Mutating an antibody Fv against a cyanobacterial copper chaperone

The target is a copper chaperone from Cyanobacteriota: MSLKINVPTLADSKEAQKLTDAIATVDPTAKVEVDIESKTVTIDSSDSGKPVASEESIKQAISATGHSIKE

The starting Fv, numbered sequentially along each chain: VH: EVQLVESGGGLVQPGGSLRLSCAASGFTFSDNIMHWVRQAPGKGLEWVGWIFALLGYTDYADSVKGRFTISADTSKNTAYLQMNSLRAEDTAVYYCARNVDNGLYWGQGTLVTVSS VL: DIQMTQSPSSLSASVGDRVTITCRASQDIFDFLAWYQQKPGKAPKLLIYSASNLASGVPSRFSGSGSGTDFTLTISSLQPEDFATYYCQQLISMRTTFGQGTKVEIK

A model of the two together, with the target as the first chain:
Amino acid sequence: MSLKINVPTLADSKEAQKLTDAIATVDPTAKVEVDIESKTVTIDSSDSGKPVASEESIKQAISATGHSIKE
Amino acid sequence: EVQLVESGGGLVQPGGSLRLSCAASGFTFSDNIMHWVRQAPGKGLEWVGWIFALLGYTDYADSVKGRFTISADTSKNTAYLQMNSLRAEDTAVYYCARNVDNGLYWGQGTLVTVSS
Amino acid sequence: DIQMTQSPSSLSASVGDRVTITCRASQDIFDFLAWYQQKPGKAPKLLIYSASNLASGVPSRFSGSGSGTDFTLTISSLQPEDFATYYCQQLISMRTTFGQGTKVEIK
Repeated sequence: MSLKINVPTLADSKEAQKLTDAIATVDPTAKVEVDIESKTVTIDSSDSGKPVASEESIKQAISATGHSIKE
Repeated sequence: EVQLVESGGGLVQPGGSLRLSCAASGFTFSDNIMHWVRQAPGKGLEWVGWIFALLGYTDYADSVKGRFTISADTSKNTAYLQMNSLRAEDTAVYYCARNVDNGLYWGQGTLVTVSS
Repeated sequence: DIQMTQSPSSLSASVGDRVTITCRASQDIFDFLAWYQQKPGKAPKLLIYSASNLASGVPSRFSGSGSGTDFTLTISSLQPEDFATYYCQQLISMRTTFGQGTKVEIK
């Protein structure tokens, strides 16, 4: 699974780390790239046969760190 | 079919306590942001707080912080609102709501009346 | 917290009228705005999300527009079942807030 999510409220690296940690808790297989300048988060989940979190669960986790998201 | 059913409302004296339940069905509530919102009789909507149970995150409106606690029992797919030190101004219909696609989907509500 | 101001507080209209309700945010909320309909004794029902997207099962006579701080809900041809109170809500913050409501009454 690959997601690219716009997070307009993302301001700095402290918030980016909070986002990354929340996503990793929900989906330990996720590789997370955060681009603070463009306000985007890219999530690539493993397709190695392990279960991955749903797209909705990842979006909810990002929102729970205090951010709003767009796709 | 997605449903949210609030329960536990009733009459309580000022200073008392009450616990509300929000039973979810048709989805796993623990990986969904769940809000509590209240409406005093004849008044508008007031956000109370939220929970994301999977990460253990909560936040509260300033008007209830320190008095209300939101919790969950994931085995029962149920969220709770523990209300302590109740005041007359806490009288309201309390709704739980699921946050999906930047919008709220609401239960039917449960009435809490705080009166001596 | 972000303040949401609705206008008008109430209005009277006839079946078939075009109705416009406005909502203003105290700061930029981009398009993170929802509209709800509430009938007496009932829970609010989602009409519009993300400022302009119609929620599932909502009639096409409802529409939303705006971004930033100024938003509009429009009912193109008012029906008898549309007499209700309408609320806007900002969702840019998890500390979400609502407008005070607009009551739409039969003239």

All structures and binding outcomes here are computed predictions, not measurements.

Trial 1. With the starting Fv as the template, what comes of mutating heavy-chain phenylalanine 52 to tryptophan?

Prediction: A loss in predicted binding. Phe52, in CDR-H2, rests against target Gln60, Ala61 and Ala64. With tryptophan the complex cannot be modelled reliably, so the new contacts are unknown. The larger ring may not fit against this target helix.

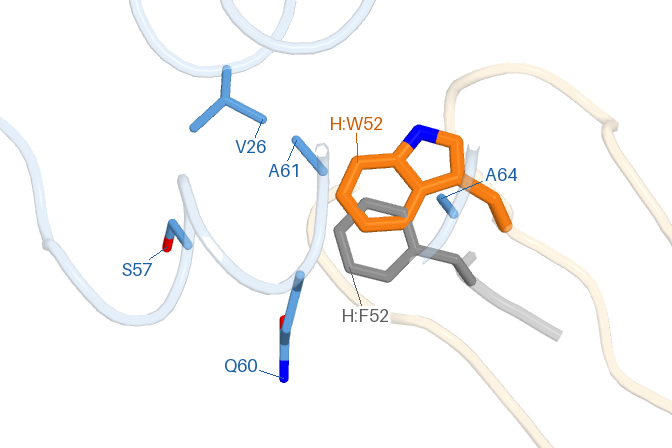
Heavy-chain phenylalanine 52 (gray) to tryptophan (orange), with target Val26, Ser57, Gln60, Ala61 and Ala64 in blue. In every panel, a dashed line is a polar contact in that particular model; only those that persist from model to model count as bonds in the text.

Trial 2. What happens on changing heavy-chain leucine 54 to aspartate?

Prediction: The mutation brings a predicted loss. Leu54 of CDR-H2 makes a hydrophobic contact with target Val26, and the variant has no dependable placement. A charged group is probably a poor partner for valine, which offers nothing to replace the water around it.

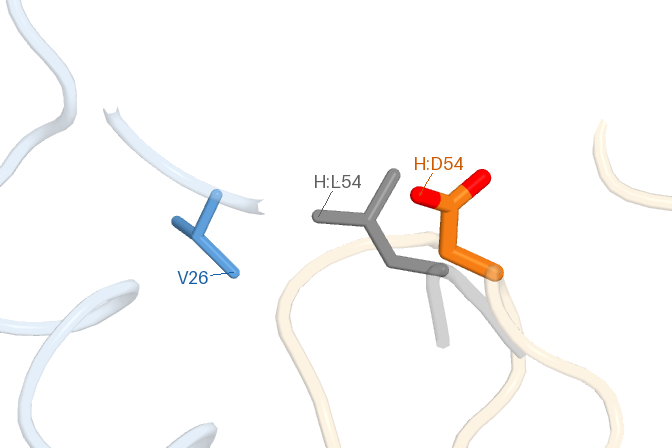
Heavy-chain leucine 54 to aspartate, overlaid on the earlier pose beside target Val26.

Trial 3. How does mutating heavy-chain valine 100 to lysine affect the design?

Prediction: A large predicted gain, and this variant becomes the template. Val100 in CDR-H3 only grazes target Gln60, whereas the longer, positively charged lysine forms a salt bridge with target Glu56. Neighbouring heavy-chain Asn99 also adds a hydrogen bond to target Gln60. A positive charge plausibly suits this spot, since the starting design puts the acidic heavy-chain Asp101 close to that same glutamate.

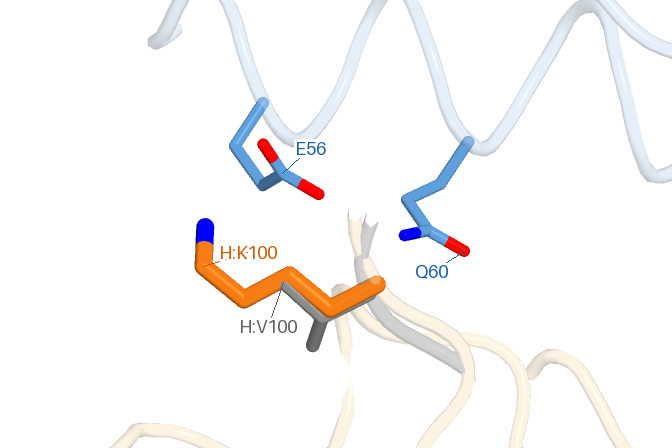
Heavy-chain valine 100 to lysine, with target Glu56 and Gln60.

Trial 4. What follows from changing heavy-chain leucine 55 to phenylalanine?

Prediction: The predicted loss is large. Leu55 of CDR-H2 nestles among target Ala22, Thr25, Val26 and Ala61, a mostly nonpolar patch spanning two helices. No trustworthy structure emerges for the variant. Phenylalanine is hydrophobic too, so its bulk and flat shape are the likelier problem.

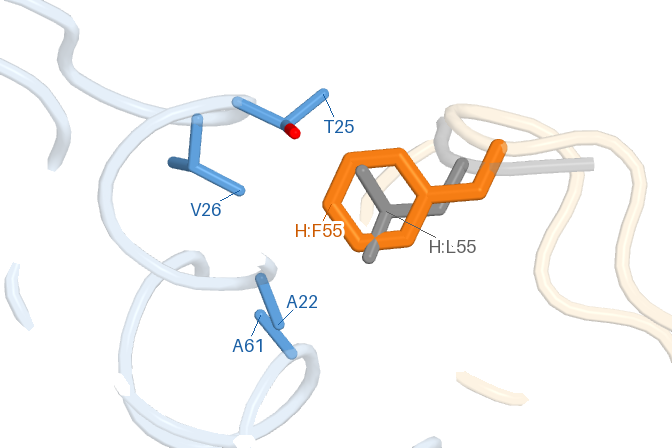
Heavy-chain leucine 55 to phenylalanine, with target Ala22, Thr25, Val26 and Ala61.

Trial 5. What is the effect of mutating light-chain isoleucine 92 to leucine?

Prediction: Modelled binding suffers a large loss. At this CDR-L3 position, both residues touch target Thr9 and hydrogen-bond through their backbone to target Ser68. Leucine, however, gives up a further backbone-to-backbone bond with that serine, and the salt bridge between heavy-chain Lys100 and target Glu56 disappears. Moving the side chain's branch point may alter how the loop sits.

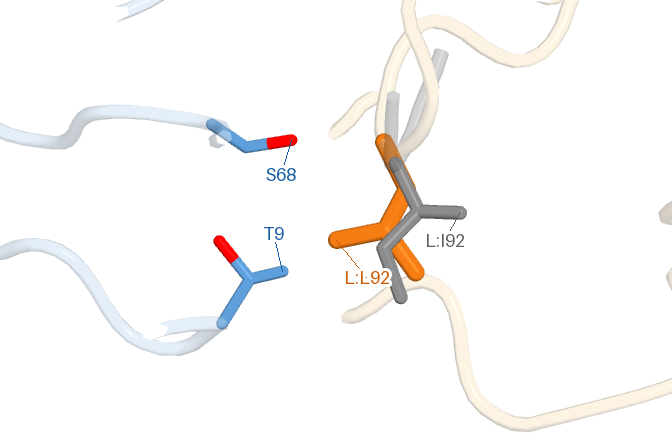
Light-chain isoleucine 92 to leucine, with target Thr9 and Ser68.

Trial 6. How does the design respond to changing light-chain leucine 91 to threonine?

Prediction: It shows a predicted loss. The backbone of Leu91, in CDR-L3, hydrogen-bonds to target Ser68, while threonine hardly reaches that residue. Heavy-chain Asp101 also ends up near target Glu71, pairing like charges. A larger nonpolar side chain may help hold this backbone in position.

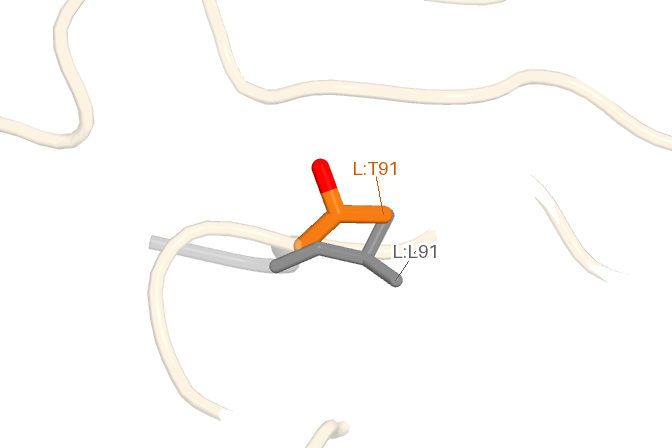
Light-chain leucine 91 to threonine, with no target residue near enough to draw.

Trial 7. What does mutating heavy-chain isoleucine 33 to histidine do?

Prediction: A large loss is predicted. Ile33 of CDR-H1 lies against target Ser63 and Ala64, and its backbone hydrogen-bonds to target Gln60. The histidine variant cannot be placed with confidence. A flat, polar ring presumably fails to reproduce the close fit of isoleucine.

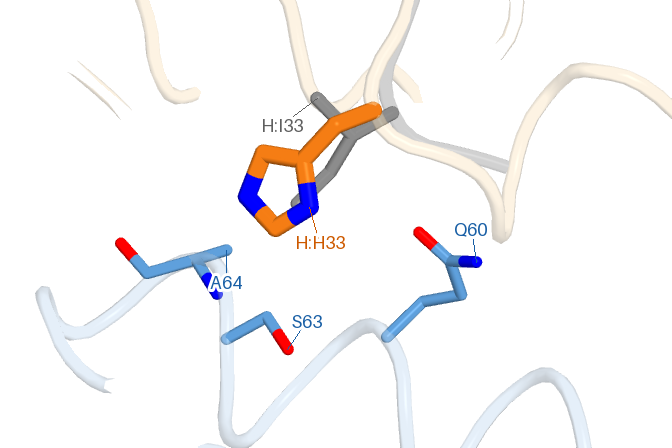
Heavy-chain isoleucine 33 to histidine, overlaid on the earlier pose with target Gln60, Ser63 and Ala64.

Trial 8. What comes of changing light-chain phenylalanine 30 to glutamate?

Prediction: The result is a predicted loss. Phe30 in CDR-L1 leans on target Pro8. Glutamate keeps that contact and adds a salt bridge to target Lys70, but heavy-chain Lys100 loses its bridge to target Glu56. The new ion pair may be worth less than the old one together with an aromatic ring against proline.

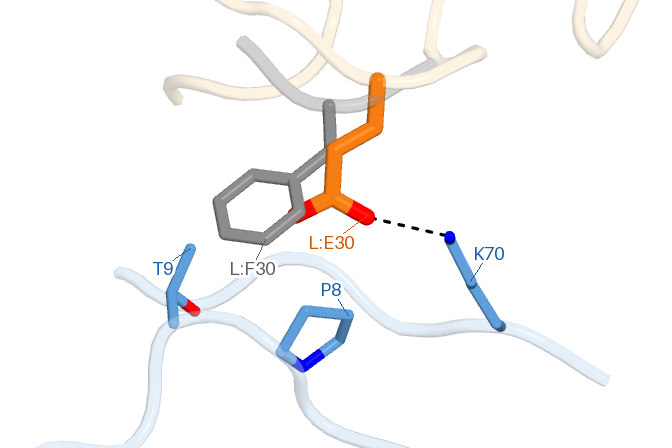
Light-chain phenylalanine 30 to glutamate, with target Pro8, Thr9 and Lys70.

Trial 9. What happens on mutating heavy-chain isoleucine 33 to glutamine?

Prediction: This gives a large predicted loss. The modelled complex is too uncertain to show what replaces the contacts of isoleucine with target Gln60, Ser63 and Ala64. Glutamine is flexible and polar, and like histidine it may be ill suited to covering the target alanine's methyl group.

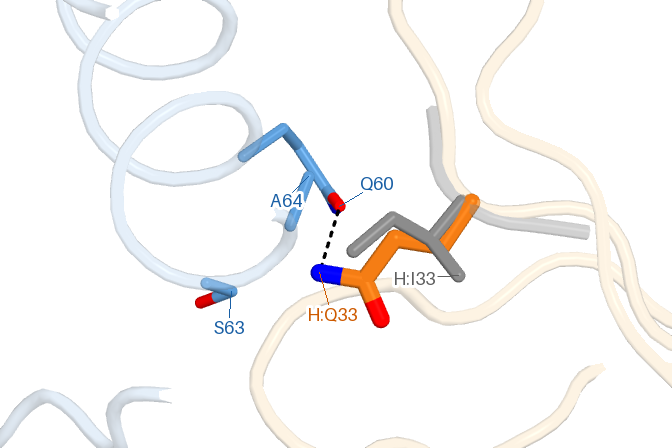
Heavy-chain isoleucine 33 to glutamine, with target Gln60, Ser63 and Ala64.

Trial 10. What is the effect of changing heavy-chain glycine 103 to alanine?

Prediction: A gain is predicted, and Ala103 joins Lys100 in the template's heavy chain. Neither glycine nor alanine at this CDR-H3 position makes a lasting contact with the target. Elsewhere, heavy-chain Asn32 gains a hydrogen bond to target Glu56, and heavy-chain Phe52 now meets target Ser57. Alanine restricts backbone motion and might steady the loop, though the contacts do not establish this.

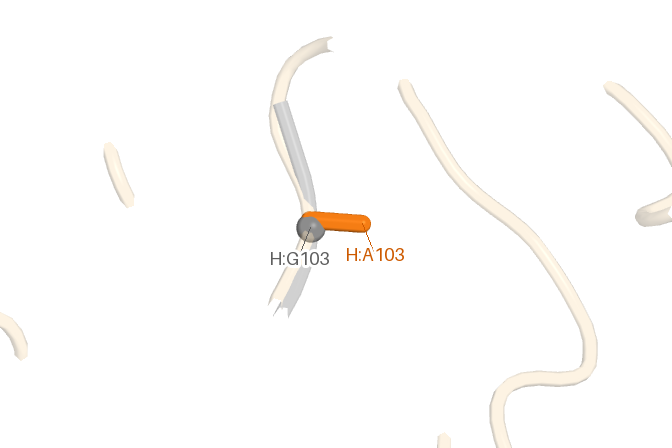
Heavy-chain glycine 103 to alanine, with no target residue near enough to draw.

Trial 11. On this template, what does mutating light-chain isoleucine 92 to leucine do?

Prediction: Once again, a large predicted loss. Leucine retains the contact with target Thr9 and the backbone hydrogen bond to target Ser68, while heavy-chain Phe52 parts from target Ser57. The local contacts do not explain the result, but its recurrence suggests that the shape of isoleucine matters here.

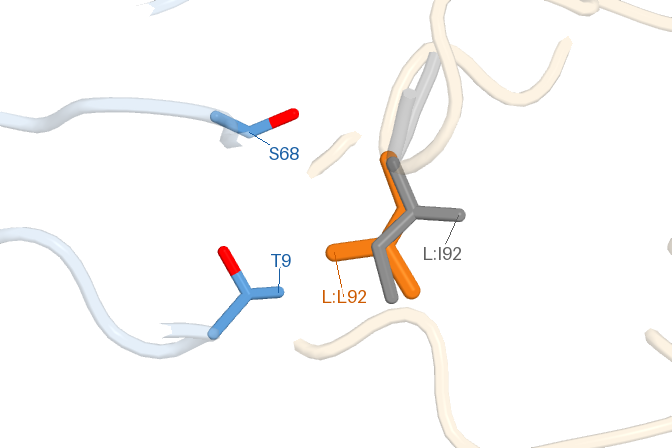
Light-chain isoleucine 92 to leucine, shown beside target Thr9 and Ser68.

Trial 12. How does changing heavy-chain isoleucine 33 to tryptophan affect the design?

Prediction: Expected binding takes a large loss. Isoleucine fits against target Ser63 and Ala64, whereas tryptophan yields no credible arrangement of the complex. It offers plenty of nonpolar surface, but is probably too big for the space beside the helix.

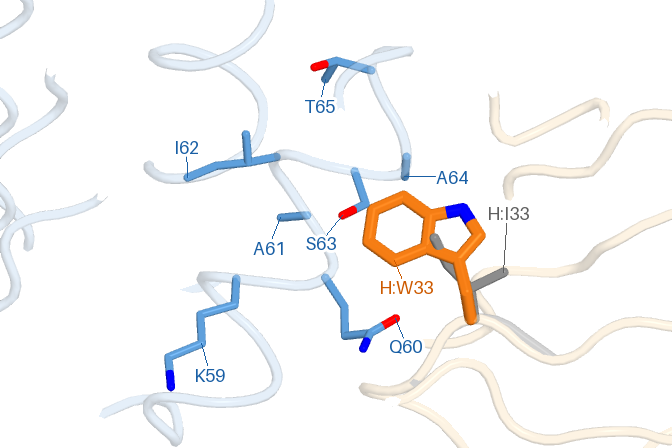
Heavy-chain isoleucine 33 to tryptophan, overlaid on the earlier pose with target Lys59 through Thr65.

Trial 13. What follows from mutating heavy-chain isoleucine 33 to valine?

Prediction: Even this small change causes a large predicted loss. Valine keeps the backbone hydrogen bond to target Gln60 but no longer presses on target Ser63 and Ala64. Heavy-chain Asp31 and Asn32 lose their hydrogen bonds to target Ser54 and Glu56, respectively, and heavy-chain Phe52 leaves target Ser57. The extra carbon of isoleucine seems to provide the reach that seats this region.

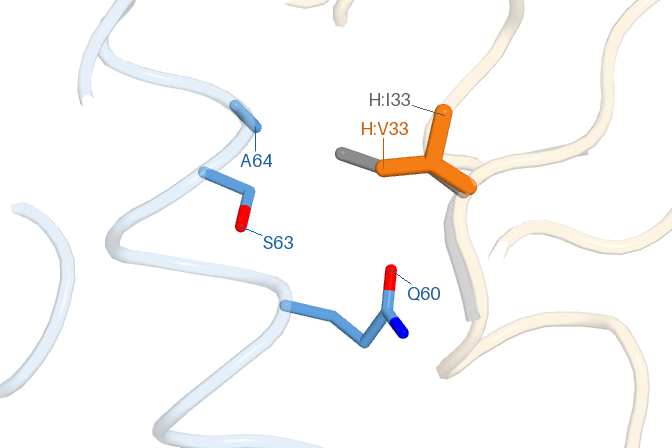
Heavy-chain isoleucine 33 to valine, with target Gln60, Ser63 and Ala64.

Trial 14. What happens on changing heavy-chain asparagine 32 to threonine?

Prediction: A large predicted loss follows. Asn32 of CDR-H1 hydrogen-bonds to target Glu56, while threonine merely brushes target Gln60. The contact between heavy-chain Phe52 and target Ser57 goes as well. Threonine, which branches close to the backbone, may be too short to engage the glutamate.

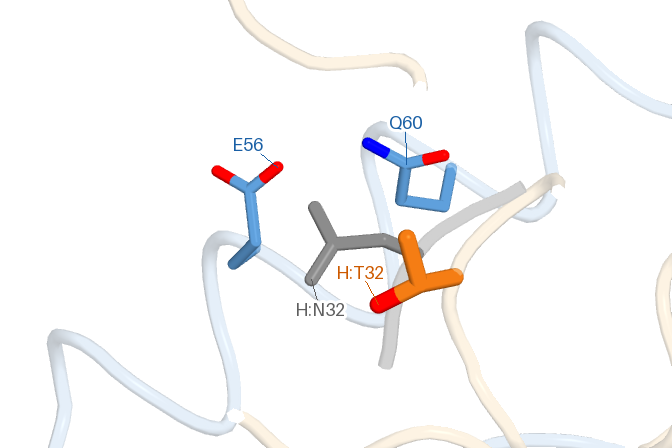
Heavy-chain asparagine 32 to threonine, with target Glu56 and Gln60.

Trial 15. What comes of mutating heavy-chain asparagine 32 to tyrosine?

Prediction: The outcome is a predicted gain, so the template takes on Tyr32. In place of the hydrogen bond from asparagine to target Glu56, tyrosine lies against both Glu56 and Gln60 of the target. Heavy-chain Lys100 loses its salt bridge to that glutamate. Broad contact between the ring and these long side chains apparently outweighs the polar interactions given up.

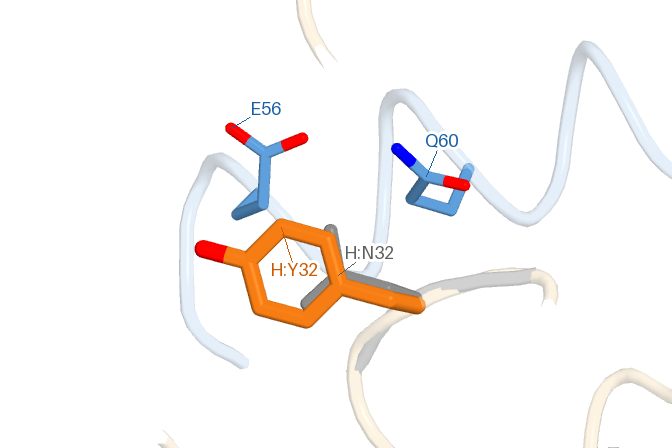
Heavy-chain asparagine 32 to tyrosine, with target Glu56 and Gln60.

Trial 16. How does the design respond to changing light-chain methionine 94 to phenylalanine?

Prediction: With a loss in computed binding. Met94 in CDR-L3 touches target Ser63. Phenylalanine keeps this contact and also reaches target Ser68, but light-chain Ile92 loses the backbone-to-backbone hydrogen bond it makes with that serine in this template. The rigid ring may push the backbones apart where flexible methionine does not.

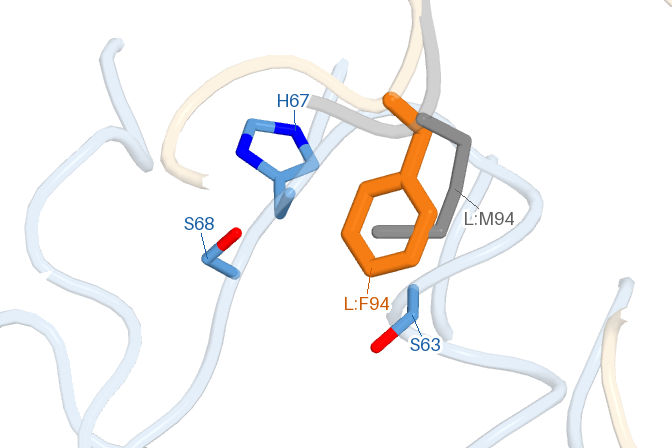
Light-chain methionine 94 to phenylalanine, with target Ser63, His67 and Ser68.

Trial 17. What is the effect of mutating heavy-chain phenylalanine 52 to threonine?

Prediction: There is a large predicted loss. Threonine still touches target Gln60 but gives up target Ala61 and Ala64. Nearby, heavy-chain Tyr32 loses its contacts with target Glu56 and Gln60, and heavy-chain Asp31 shifts from target Ser57 to the like-charged Glu56. A new backbone hydrogen bond from heavy-chain Ser30 to target Gln60 does not appear to compensate. Taken with the tryptophan trial, this suggests a site sized for phenylalanine.

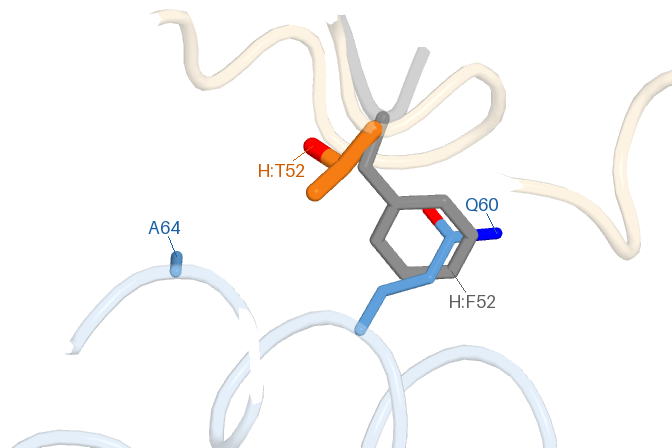
Heavy-chain phenylalanine 52 to threonine, with the earlier binder overlaid on the new pose beside target Gln60 and Ala64.

Trial 18. What does changing light-chain leucine 91 to isoleucine do?

Prediction: Predicted binding is essentially unchanged, and the template keeps leucine. Both residues make the backbone hydrogen bond to target Ser68. Since isoleucine branches at the same point as threonine, the earlier loss with threonine more likely reflects size or polarity than branching.

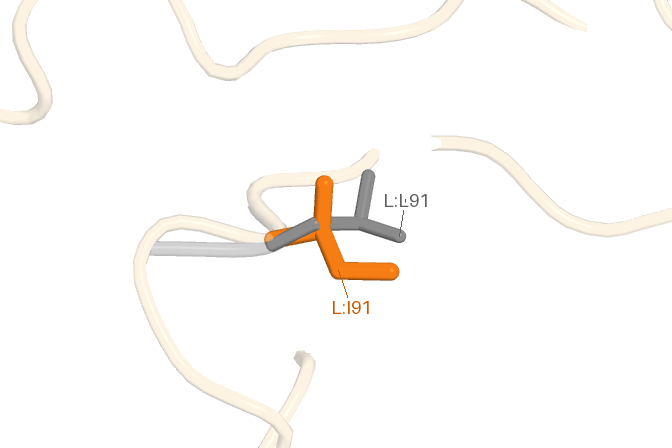
Light-chain leucine 91 to isoleucine, with no target residue near enough to draw.

The best design overall shows a large predicted gain over the start. It carries three heavy-chain mutations: asparagine 32 to tyrosine, valine 100 to lysine and glycine 103 to alanine.

Its sequence: VH: EVQLVESGGGLVQPGGSLRLSCAASGFTFSDYIMHWVRQAPGKGLEWVGWIFALLGYTDYADSVKGRFTISADTSKNTAYLQMNSLRAEDTAVYYCARNKDNALYWGQGTLVTVSS VL: DIQMTQSPSSLSASVGDRVTITCRASQDIFDFLAWYQQKPGKAPKLLIYSASNLASGVPSRFSGSGSGTDFTLTISSLQPEDFATYYCQQLISMRTTFGQGTKVEIK

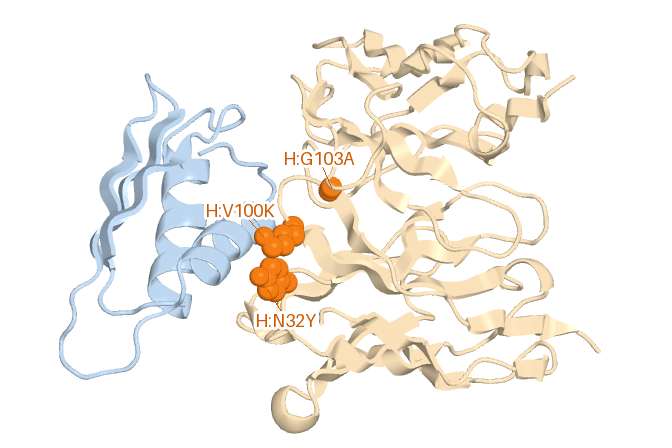
The whole final complex, with the target in pale blue, the binder in pale orange and the side chains that differ from the start as orange spheres.

What does this target want from a binder?

The predictions favor closely fitted, mostly nonpolar heavy-chain side chains against the target's helices. Ile33 and Phe52 cover the stretch from target Gln60 to Ala64, joined by the untested Trp50 and Tyr57 of the heavy chain, while its Leu54 and Leu55 cover the patch around target Val26. Near target Glu56, they favor an aromatic ring at heavy-chain position 32 and lysine at 100, although the lysine's salt bridge is absent from the final model. Alanine is preferred to glycine at heavy-chain 103, seemingly for an indirect reason.

Against the target's loops, the predictions favor light-chain residues that preserve backbone hydrogen bonds to target Ser68: leucine or isoleucine at 91, isoleucine at 92 and methionine rather than phenylalanine at 94. Light-chain Phe30 and Phe32 supply aromatic contact with target Pro8, and light-chain Asp31 pairs with target Lys70.

The predictions argue against larger rings at snug sites, smaller side chains at heavy-chain 33 or 52, and polar or acidic replacements for hydrophobic contacts. Even swaps among isoleucine, leucine and valine can bring large predicted losses, and any new contact has to be weighed against what is lost elsewhere.